Editing an antibody Fv against a TACK-group transcription elongation factor

The binder covers a surface made of a cysteine-containing loop and a nearby helix rich in tyrosines. The target is a transcription elongation factor from the TACK group, possibly a single domain of it, and the binder is an antibody Fv. All structures and binding outcomes here are computed predictions, and none is measured.

Target sequence: MGKKYKKKLPIRPPKRIPTVFQCPNCGKKSVNVEIDENKREASITCGNCSINVKIEIPPIFTTVDAYGKFIDLYYSGGIKFSEEKEHEHKDR

Starting binder: VH: EVKLEESGAELVRPGASVTLSCAASGYTFTKYPIHWVKQPPVGGLEWIGTLFTETGNTAYNQNFKGRATLTADKSSSTAYMELRSLTSEDSAVYYCTRLSVEYSPYHVYPRLDYWGQGTSVTVSS VL: DIQMTQSPSSLSASLGGKVTITCQSSQDYDGFVGWYQHKPGKGPRLLIHYGDILGPDIPSRFSGSGSGRDYSFSISNLEPEDTATYYCLQPFGHTVTFGAGTKLELK

Predicted structure:
């Protein structure tokens, strides 16, 4: 895990806008986070690449908190990479 | 402080295998993935693969899939790359580098902040 | 399939001068482009990340700019130690994509 906890914002602070997050896998601003409080889960999907996972979250997690947990899992290698080619998936 | 110390130069025969090491110090090894990079004598840098040090999971450049194997020993904070079936085209300097990631609420900031000094591999008959 | 097109491939410049190197990504990736200095016998050194953020202990005479696909890197007040090869690159996900490099020589 290569994340540092800092309060300081980088050069591109968020505008007042969306729940869309930058994808660590493809770099596009295309990640959506949806929280299901009943199941204590966050659904993390990327509109540009194959990221589509559900992660367990503590109570009171916001979408930003769930995104942070997703980033930690991603860079620990805990998220499957869909780049491996199964014959039936994608040679197209 | 943060250091990635790579193993010494290798002279190997065609068809042989070599294992290179990258010993990390000054930080928590399992928090940072390690990339391996090839610098041939002519031409630019080429990514070989990535080792996620916490889980041991890996990803490989297609050009090296089946010939390269990335592993780690967490107890010694050392990453390894085995490169098999060597040819003269594998003669190069090989680097390990640490991926550091910071994030803000909506963005990630990956960077390769520390690099090893490089290991020279020469494949000759 | 991501490509980084870096230009020029080589430069000659005078001490005290300024040079600018450009890099174009085939994809629009905000914040992943970095600039690295590489000298023979050493590993590459991080100068700039996320397009324009200085690395630790990097002098402000190094600078970066750009967004989306188009990025520029400049060195002002050139010193003899700036003789090196400079690379743009994008480390994202599980991969790294490199520009072809720019050799800088000082006269």
């Amino acid at each position: 895990m290569g994340k540092k906890y800092k309060k300081k914002l980088p050069i591109r602070p968020p505008k007042r806008i969306p729940t869309v997050f930058q994808c660590p896998n493809c770099g596009k601003k295309s990640v959506n986070v949806e929280i299901d409080e009943n199941k204590r889960e966050a659904s993390i999907t990327c509109g540009n690449c194959s990221i589509n996972v559900k992660i367990e979250i503590p109570p009171i997690f916001t979408t930003v908190d769930a995104y942070g947990k997703f980033i930690d899992l991603y860079y620990s290698g805990g998220i499957k990479f869909s780049e491996e080619k199964e014959h039936e998936h994608k040679d197209r | 402080e943060v250091k990635l110390e790579e193993s010494g130069a290798e002279l190997v025969r065609p068809g042989a295998s070599v294992t290179l090491s990258c010993a990390a110090s000054g930080y928590t090894f399992t928090k940072y993935p390690i990339h391996w990079v090839k610098q041939p004598p002519v031409g630019g840098l080429e990514w070989i693969g990535t080792l996620f040090t916490e889980t041991g999971n890996t990803a490989y450049n297609q050009n090296f899939k089946g010939r390269a194997t990335l592993t780690a020993d967490k107890s010694s904070s050392t990453a390894y790359m085995e490169l098999r079936s060597l040819t003269s085209e594998d003669s190069a300097v090989y680097y390990c580098t640490r991926l550091s990631v910071e994030y803000s609420p909506y963005h990630v900031y990956p960077r390769l902040d520390y690099w090893g000094q490089g290991t020279s591999v020469t494949v000759s008959s | 399939d991501i490509q980084m097109t870096q230009s020029p491939s080589s430069l000659s410049a005078s001490l005290g001068g300024k040079v600018t190197i450009t890099c174009q990504s085939s994809q629009d990736y905000d914040g992943f482009v970095g600039w690295y200095q590489h000298k023979p016998g050493k590993g590459p050194r991080l100068l700039i990340h996320y397009g324009d953020i200085l690395g630790p202990d990097i002098p402000s005479r190094f600078s970066g700019s750009g967004s989306g696909r188009d990025y520029s890197f400049s060195i002002s007040n050139l010193e003899p130690e700036d003789t090196a090869t400079y690379y743009c690159l994008q480390p994202f996900g599980h991969t790294v994509t490199f520009g072809a490099g720019t050799k800088l020589e000082l006269k």

Numbering runs sequentially along each chain and follows no antibody scheme. Initially, heavy-chain CDR-H2 lies over target Tyr75, Ser76 and Gly77, while CDR-H3 spans the helix and reaches target Gln22. The light chain covers the target loop from Gln22 to Lys28. Each design is built on the best so far, called the working design, and compared with it.

1. If heavy-chain Tyr109Thr + light-chain Asp52Phe is engineered into the binder, the target is predicted to find it an unchanged partner. Neither position makes steady contact before or after, which may explain the tolerance. Light-chain Tyr29 loses its hydrogen bond to the target Cys26 backbone at no apparent cost.

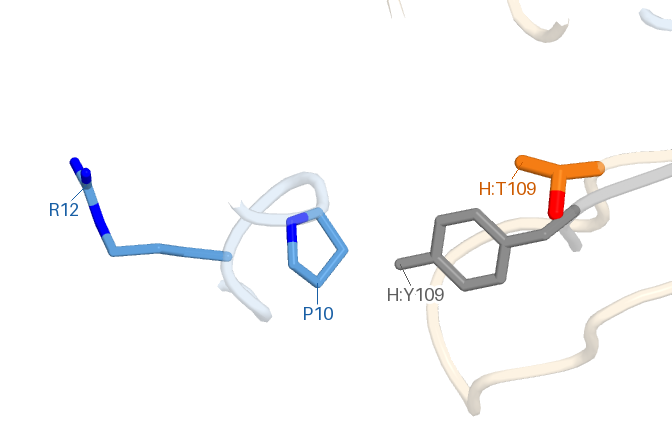
Heavy-chain Tyr109Thr with target Pro10 and Arg12; in close-ups the old side chain is gray, the new one orange and the target's residues blue. The close-ups each come from a single predicted structure, whose polar contacts are dashed; only those that persist from model to model count as bonds in the text.

2. Heavy-chain Phe52Asn + light-chain Gly31Asn is predicted to hurt binding. In CDR-H2, Phe52 lies against target Tyr75, Ser76 and Gly77. The smaller, polar Asn52 hydrogen-bonds to the Tyr75 backbone but packs only against Ser76, and neighbouring heavy-chain Glu54 and Thr55 also lose packing. Light-chain position 31 stays out of contact, so reduced coverage by CDR-H2 is the likelier cause.

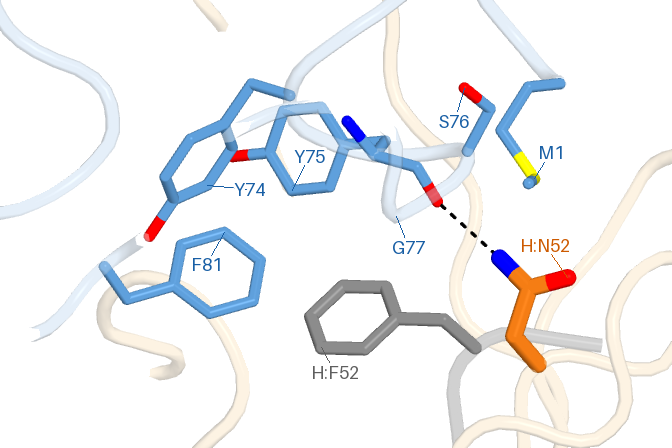
Heavy-chain Phe52Asn with target Tyr74, Tyr75, Ser76, Gly77 and Phe81.

3. If heavy-chain Glu54Arg + light-chain Phe92Met is tested, it is expected to come out level with the working design. Arg54 rests on target Ser76 as the glutamate does, despite the reversed charge. In CDR-L3, Met92 keeps the phenylalanine's contact with target Cys26 but gives up Asn25. A flexible hydrophobic side chain appears adequate there.

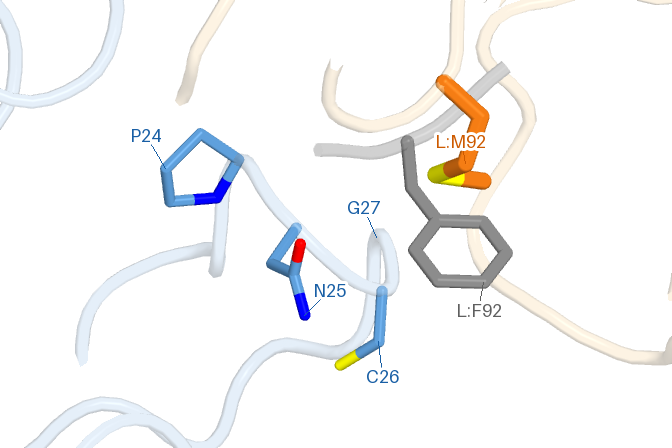
Light-chain Phe92Met with target Pro24, Asn25, Cys26 and Gly27.

4. Heavy-chain Glu54Arg + Glu102His + light-chain Tyr29Lys spares predicted affinity. Arg54 adds a hydrogen bond to target Ser76, and His102 makes no steady contact. Lys29 touches only target Cys26, whereas the tyrosine also covers Gly27 and Lys28 and bonds to the Cys26 backbone. The binder shifts and light-chain Asp28 forms a salt bridge with target Lys28, possibly offsetting that loss.

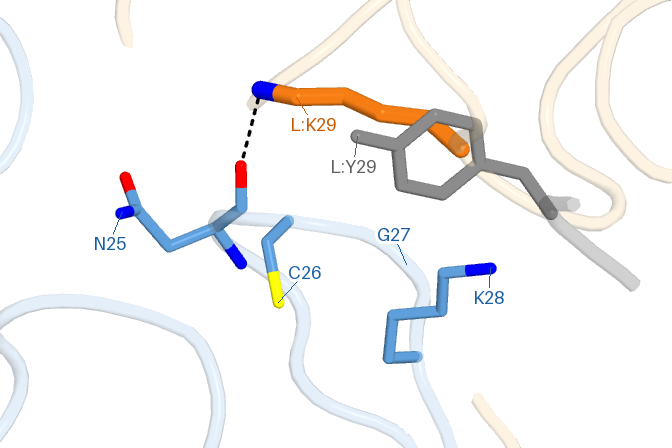
Light-chain Tyr29Lys with target Asn25, Cys26, Gly27 and Lys28.

5. With heavy-chain Lys31Ser + Tyr109Pro, the result is a looser predicted binder than the working design. Neither position holds the target directly, but the pose moves. Heavy-chain Tyr106 loses its packing on target Phe21 and its backbone hydrogen bond with Gln22. Since threonine is tolerated at heavy-chain 109, proline's constrained backbone may be distorting CDR-H3, although Lys31Ser cannot be excluded.

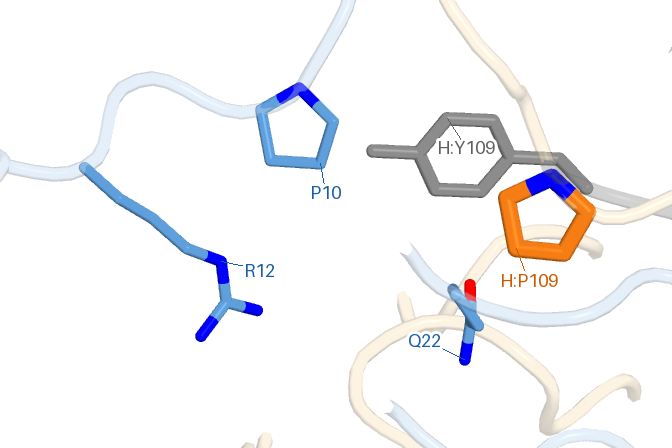
Heavy-chain Tyr109Pro with target Pro10, Arg12 and Gln22.

6. As for heavy-chain Tyr106Gly + light-chain His94Arg, the modelled binder ends up binding about as well as before. Gly106 gives up the ring's packing against target Phe21 and Val64 but preserves the backbone hydrogen bond with Gln22. Arg94 keeps the histidine's contact with target Phe81 and adds Tyr74, which may compensate. None of the edits so far is carried forward.

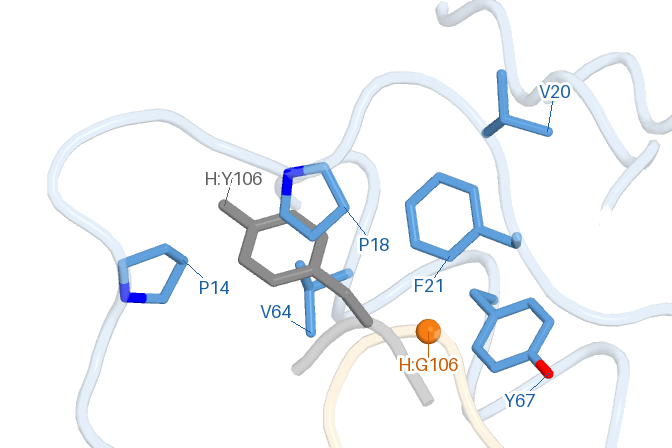
Heavy-chain Tyr106Gly with target Val20, Phe21, Val64 and Tyr67.

7. If heavy-chain Tyr103Arg + Ser104Gly + light-chain Asp30His is introduced, the target is predicted to find the binder a tighter partner. In CDR-H3, Tyr103 hydrogen-bonds to target Lys3 and packs on Lys3, Gly68 and Ile71. Arg103 leaves Lys3, stays against Gly68 and Ile71, and forms a salt bridge with Asp72. Arginine suits this site because its aliphatic stem can lie on the helix while its charged tip reaches the acid.

Heavy-chain position 104 only grazes target Tyr67 either way. In the shifted pose, His30 brushes target Gly27 and lacks the aspartate's backbone hydrogen bond to Gln22. The salt bridge is a plausible source of the gain, but no edit is isolated. All three enter the working design.

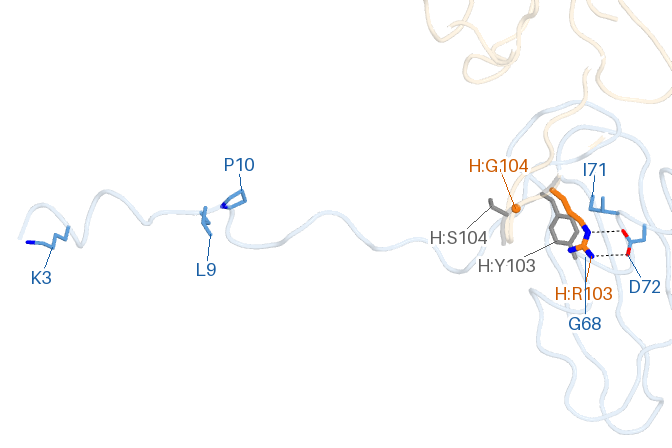
Heavy-chain Tyr103Arg + Ser104Gly with target Lys3, Gly68, Ile71 and Asp72.

8. Heavy-chain Phe52Ile + His107Asn makes little difference to predicted binding. Ile52 keeps target Ser76 and exchanges Tyr75 and Gly77 for Phe81, while Asn107 packs on target Gln22 as the histidine does. Heavy-chain Thr55 loses its hydrogen bond to the Ser76 backbone. Set beside the asparagine in design 2, this suggests that hydrophobicity matters more at heavy-chain 52 than a ring does.

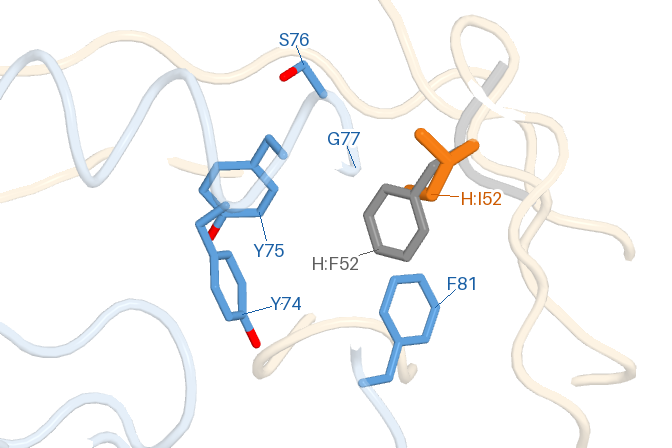
Heavy-chain Phe52Ile with target Tyr75, Ser76, Gly77 and Phe81.

9. If heavy-chain Val101Ile + Val108His + light-chain Gln27Glu is tested, it is expected to fall far behind the working design. Ile101 still packs on target Tyr75, and Glu27 makes no steady contact. Val108 sits against target Pro24 and Ile71, with its backbone hydrogen-bonded to Gln22. His108 loses that bond while adding packing on Gln22 and Tyr75 and a hydrogen bond to Tyr75. Despite the added contacts, a larger polar ring may fit poorly in this hydrophobic space.

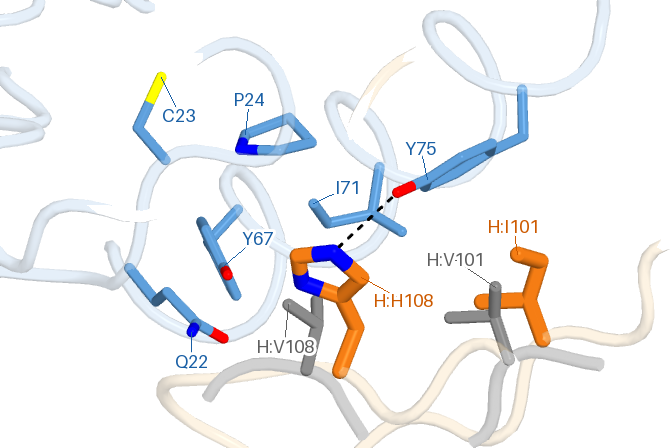
Heavy-chain Val108His + Val101Ile with target Gln22, Pro24, Ile71 and Tyr75.

10. Heavy-chain Glu54Lys + Tyr109Glu boosts predicted affinity. Lys54 packs on target Ser76 just as the glutamate does, and position 109 remains out of contact. Elsewhere, heavy-chain Arg103 gains a hydrogen bond to the target Gly68 backbone, while heavy-chain Lys65 loses a salt bridge with target Glu83. The edited residues' contacts do not explain the gain, and the level results with Glu54Arg argue against crediting positive charge at 54 alone. Both edits join the working design.

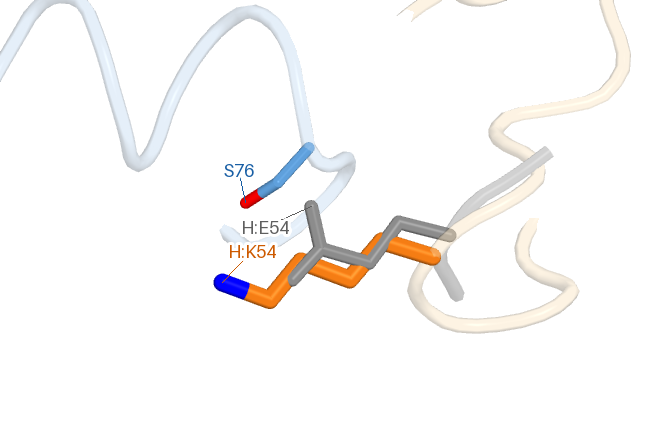
Heavy-chain Glu54Lys with target Ser76.

11. With heavy-chain Phe52His + Val101Ile + Tyr106Thr, the binder is predicted to be looser than the working design. Like asparagine, His52 trades packing on target Tyr75 for a hydrogen bond to its backbone. Ile101 stays on Tyr75. Thr106 keeps target Phe21 and the backbone bond with Gln22 but loses Thr19 and Val64, and heavy-chain Arg103 loses its bond to target Gly68. Either aromatic replacement could contribute.

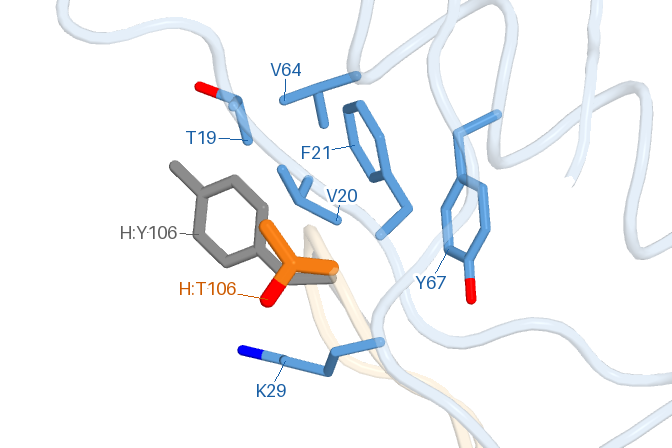
Heavy-chain Tyr106Thr with target Thr19, Phe21, Val64 and Tyr67.

12. As for light-chain Tyr29Glu + Gly93Trp, predicted binding ends up far worse. By now Tyr29 only brushes the target loop, and Glu29 has no steady contact. In CDR-L3, the Gly93 backbone hydrogen-bonds to target Tyr74, but Trp93 loses this bond and merely grazes Pro24, Asn25 and Tyr74. The binder moves, separating light-chain Phe32 from target Pro24 and breaking the hydrogen bond from light-chain Tyr50 to target Gln22. There is probably too little room for tryptophan.

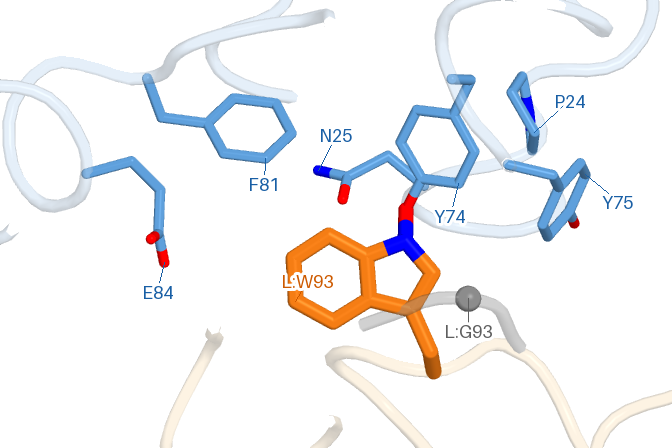
Light-chain Gly93Trp with target Pro24, Asn25 and Tyr74, the old binder laid onto the new pose.

13. If heavy-chain Thr55Ile + Ala59Pro + Pro105Glu is built in, the target is expected to find the binder an equivalent partner. Ile55 lacks the threonine's hydrogen bond to the target Ser76 backbone, but bonds backbone to backbone with Gly77 and packs on Lys80. Pro59 loses a marginal contact with target Glu83, and Glu105 settles against target Val64. Heavy-chain Phe52 moves from target Tyr75 and Ser76 to Tyr74, so CDR-H2 seems to allow an alternative arrangement. The working design is unchanged.

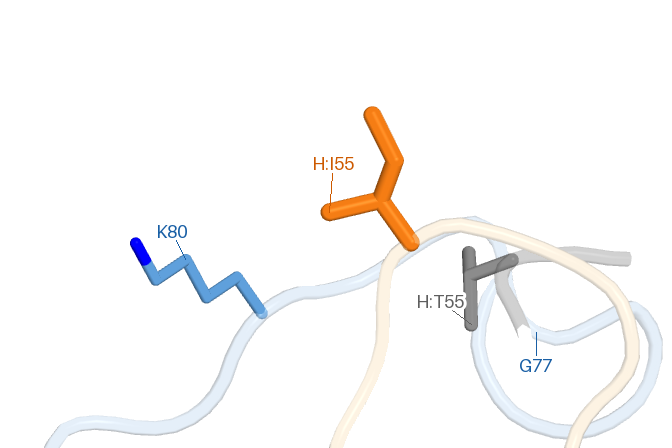
Heavy-chain Thr55Ile with target Gly77 and Lys80, the old binder laid onto the new pose.

14. Heavy-chain Ala59Gly + Pro110Leu + light-chain Phe32Tyr is predicted to hurt binding severely. Gly59 drops the faint contact with target Glu83. Leu110 packs on target Tyr75, which the proline only skims. In CDR-L1, Phe32 covers target Gln22, Pro24 and Gly27, whereas Tyr32 contacts only Gln22, hydrogen-bonding to it as light-chain Tyr50 lets go. The added hydroxyl may displace the ring from the loop, and removing the proline may also unsettle CDR-H3.

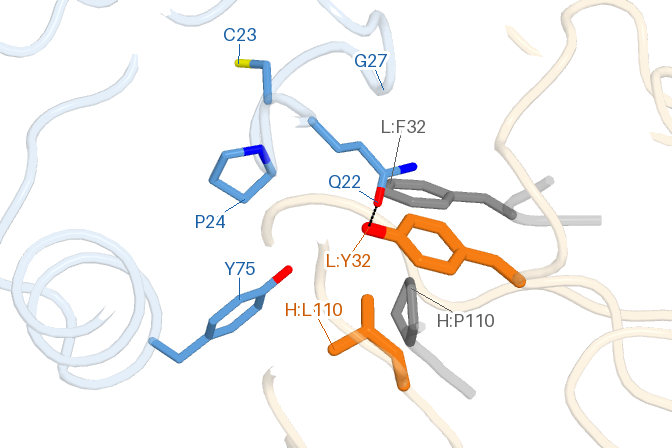
Light-chain Phe32Tyr + heavy-chain Pro110Leu with target Gln22, Pro24, Gly27 and Tyr75.

15. If heavy-chain Tyr106Arg + light-chain Gly93Asp is tested, it is expected to trail the working design. Arg106 keeps target Phe21 and the Gln22 backbone bond and hydrogen-bonds to the Thr19 backbone, but no longer packs on Thr19 or Val64. Asp93 packs on target Tyr74 without the glycine's hydrogen bond. Light-chain Phe32 and Tyr50 lose the same contacts as in design 12, suggesting that even a modest side chain at light-chain 93 disturbs the fit.

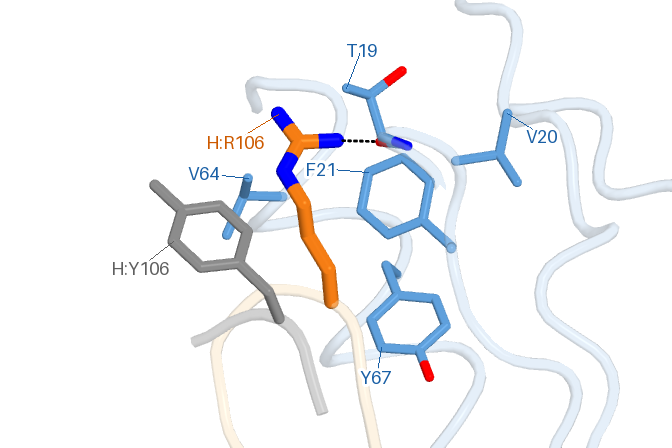
Heavy-chain Tyr106Arg with target Thr19, Phe21 and Val64, the old binder laid onto the new pose.

16. Heavy-chain Pro33Glu + Pro105Ser + light-chain Tyr50Phe compromises predicted affinity. Glu33 and Ser105 pack on target Tyr75 and Val64 respectively, where the prolines make only glancing contact. In CDR-L2, Phe50 lacks the hydroxyl that bonds to target Gln22 and has no steady contact. That missing bond is a plausible cause, but the pose also shifts and the proline replacements may share responsibility.

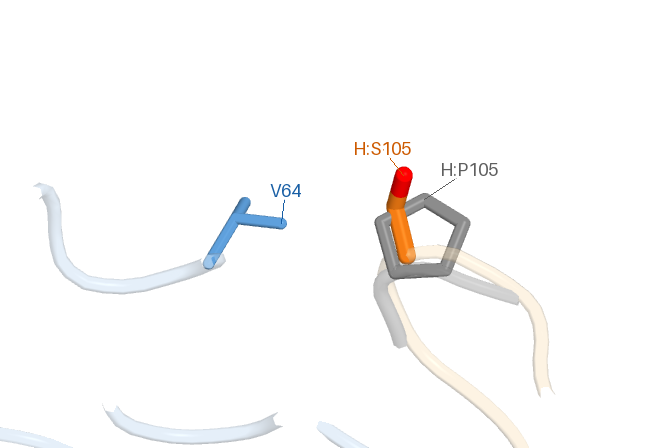
Heavy-chain Pro105Ser with target Val64, the old binder laid onto the new pose.

17. With heavy-chain Tyr106Ile + light-chain Phe32Tyr, the result is a looser predicted binder than the working design. Ile106 retains target Thr19, Phe21 and the Gln22 backbone bond but loses Val64. As the binder shifts, Tyr32 again leaves target Pro24 and Gly27 and bonds to Gln22, while light-chain Tyr50 loses its bond. This repeat of design 14 casts suspicion on the added hydroxyl without isolating it.

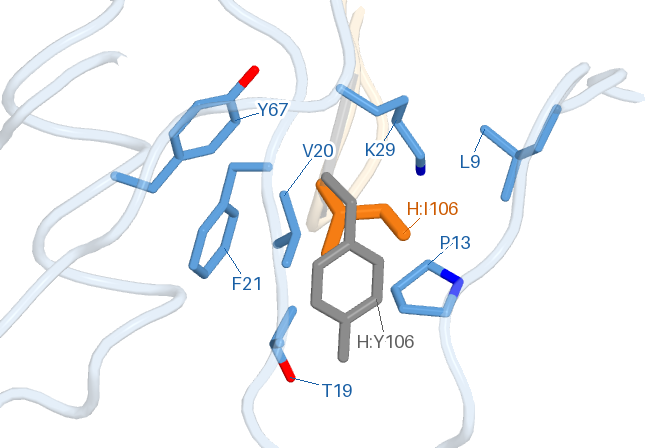
Heavy-chain Tyr106Ile with target Thr19, Val20, Phe21 and Tyr67, the old binder laid onto the new pose.

Design 10 is the best overall, with a confidently modelled interface and far better predicted binding than the start. It carries heavy-chain Glu54Lys + Tyr103Arg + Ser104Gly + Tyr109Glu and light-chain Asp30His. In this model, His30 hydrogen-bonds through its backbone to target Gln22, bonds to the Gly27 backbone and packs on Lys28.

Final binder: VH: EVKLEESGAELVRPGASVTLSCAASGYTFTKYPIHWVKQPPVGGLEWIGTLFTKTGNTAYNQNFKGRATLTADKSSSTAYMELRSLTSEDSAVYYCTRLSVERGPYHVEPRLDYWGQGTSVTVSS VL: DIQMTQSPSSLSASLGGKVTITCQSSQDYHGFVGWYQHKPGKGPRLLIHYGDILGPDIPSRFSGSGSGRDYSFSISNLEPEDTATYYCLQPFGHTVTFGAGTKLELK

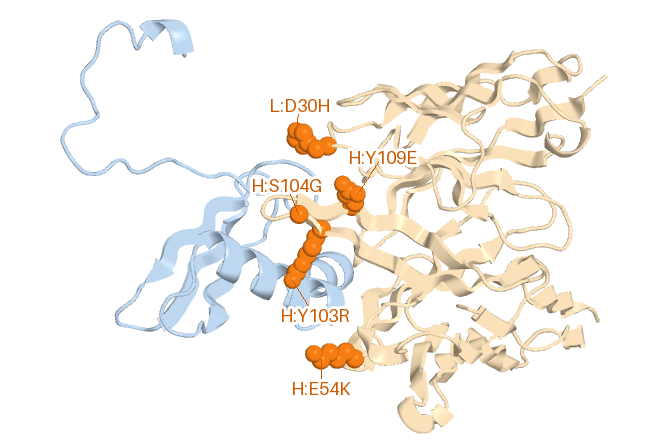
The whole final complex, with the target pale blue, the binder pale orange and side chains that differ from the start shown as orange spheres.

On the target helix, the predictions favor arginine at heavy-chain 103, lying over Gly68 and Ile71 and pairing with Asp72. They favor a small hydrophobic residue at heavy-chain 108, between target Pro24 and Ile71. Around target Tyr75 to Gly77, they favor hydrophobic side chains at heavy-chain 52, 99 and 101, supported by hydrogen bonds from heavy-chain Thr55 and Asn57. Heavy-chain Lys54 and Glu109 are favored as a pair, for reasons that remain unclear.

On the target loop, Gln22 is the main polar anchor, engaging the backbones of heavy-chain 106 and 108 and the hydroxyl of light-chain Tyr50. The predictions favor phenylalanine at light-chain 32, a hydrophobic residue at light-chain 92 and glycine at light-chain 93. Tyrosine is the safest choice at heavy-chain 106, over target Phe21 and Val64, although glycine is tolerated in one combination.

Because the edits come in groups, the cautions are inferences. The predictions disfavor polar residues at heavy-chain 52 and 108, proline at heavy-chain 109, a side chain at light-chain 93, and adding a hydroxyl at light-chain 32 or removing the one at light-chain 50. A new hydrogen bond seldom appears to repay the loss of well-fitted packing on this surface.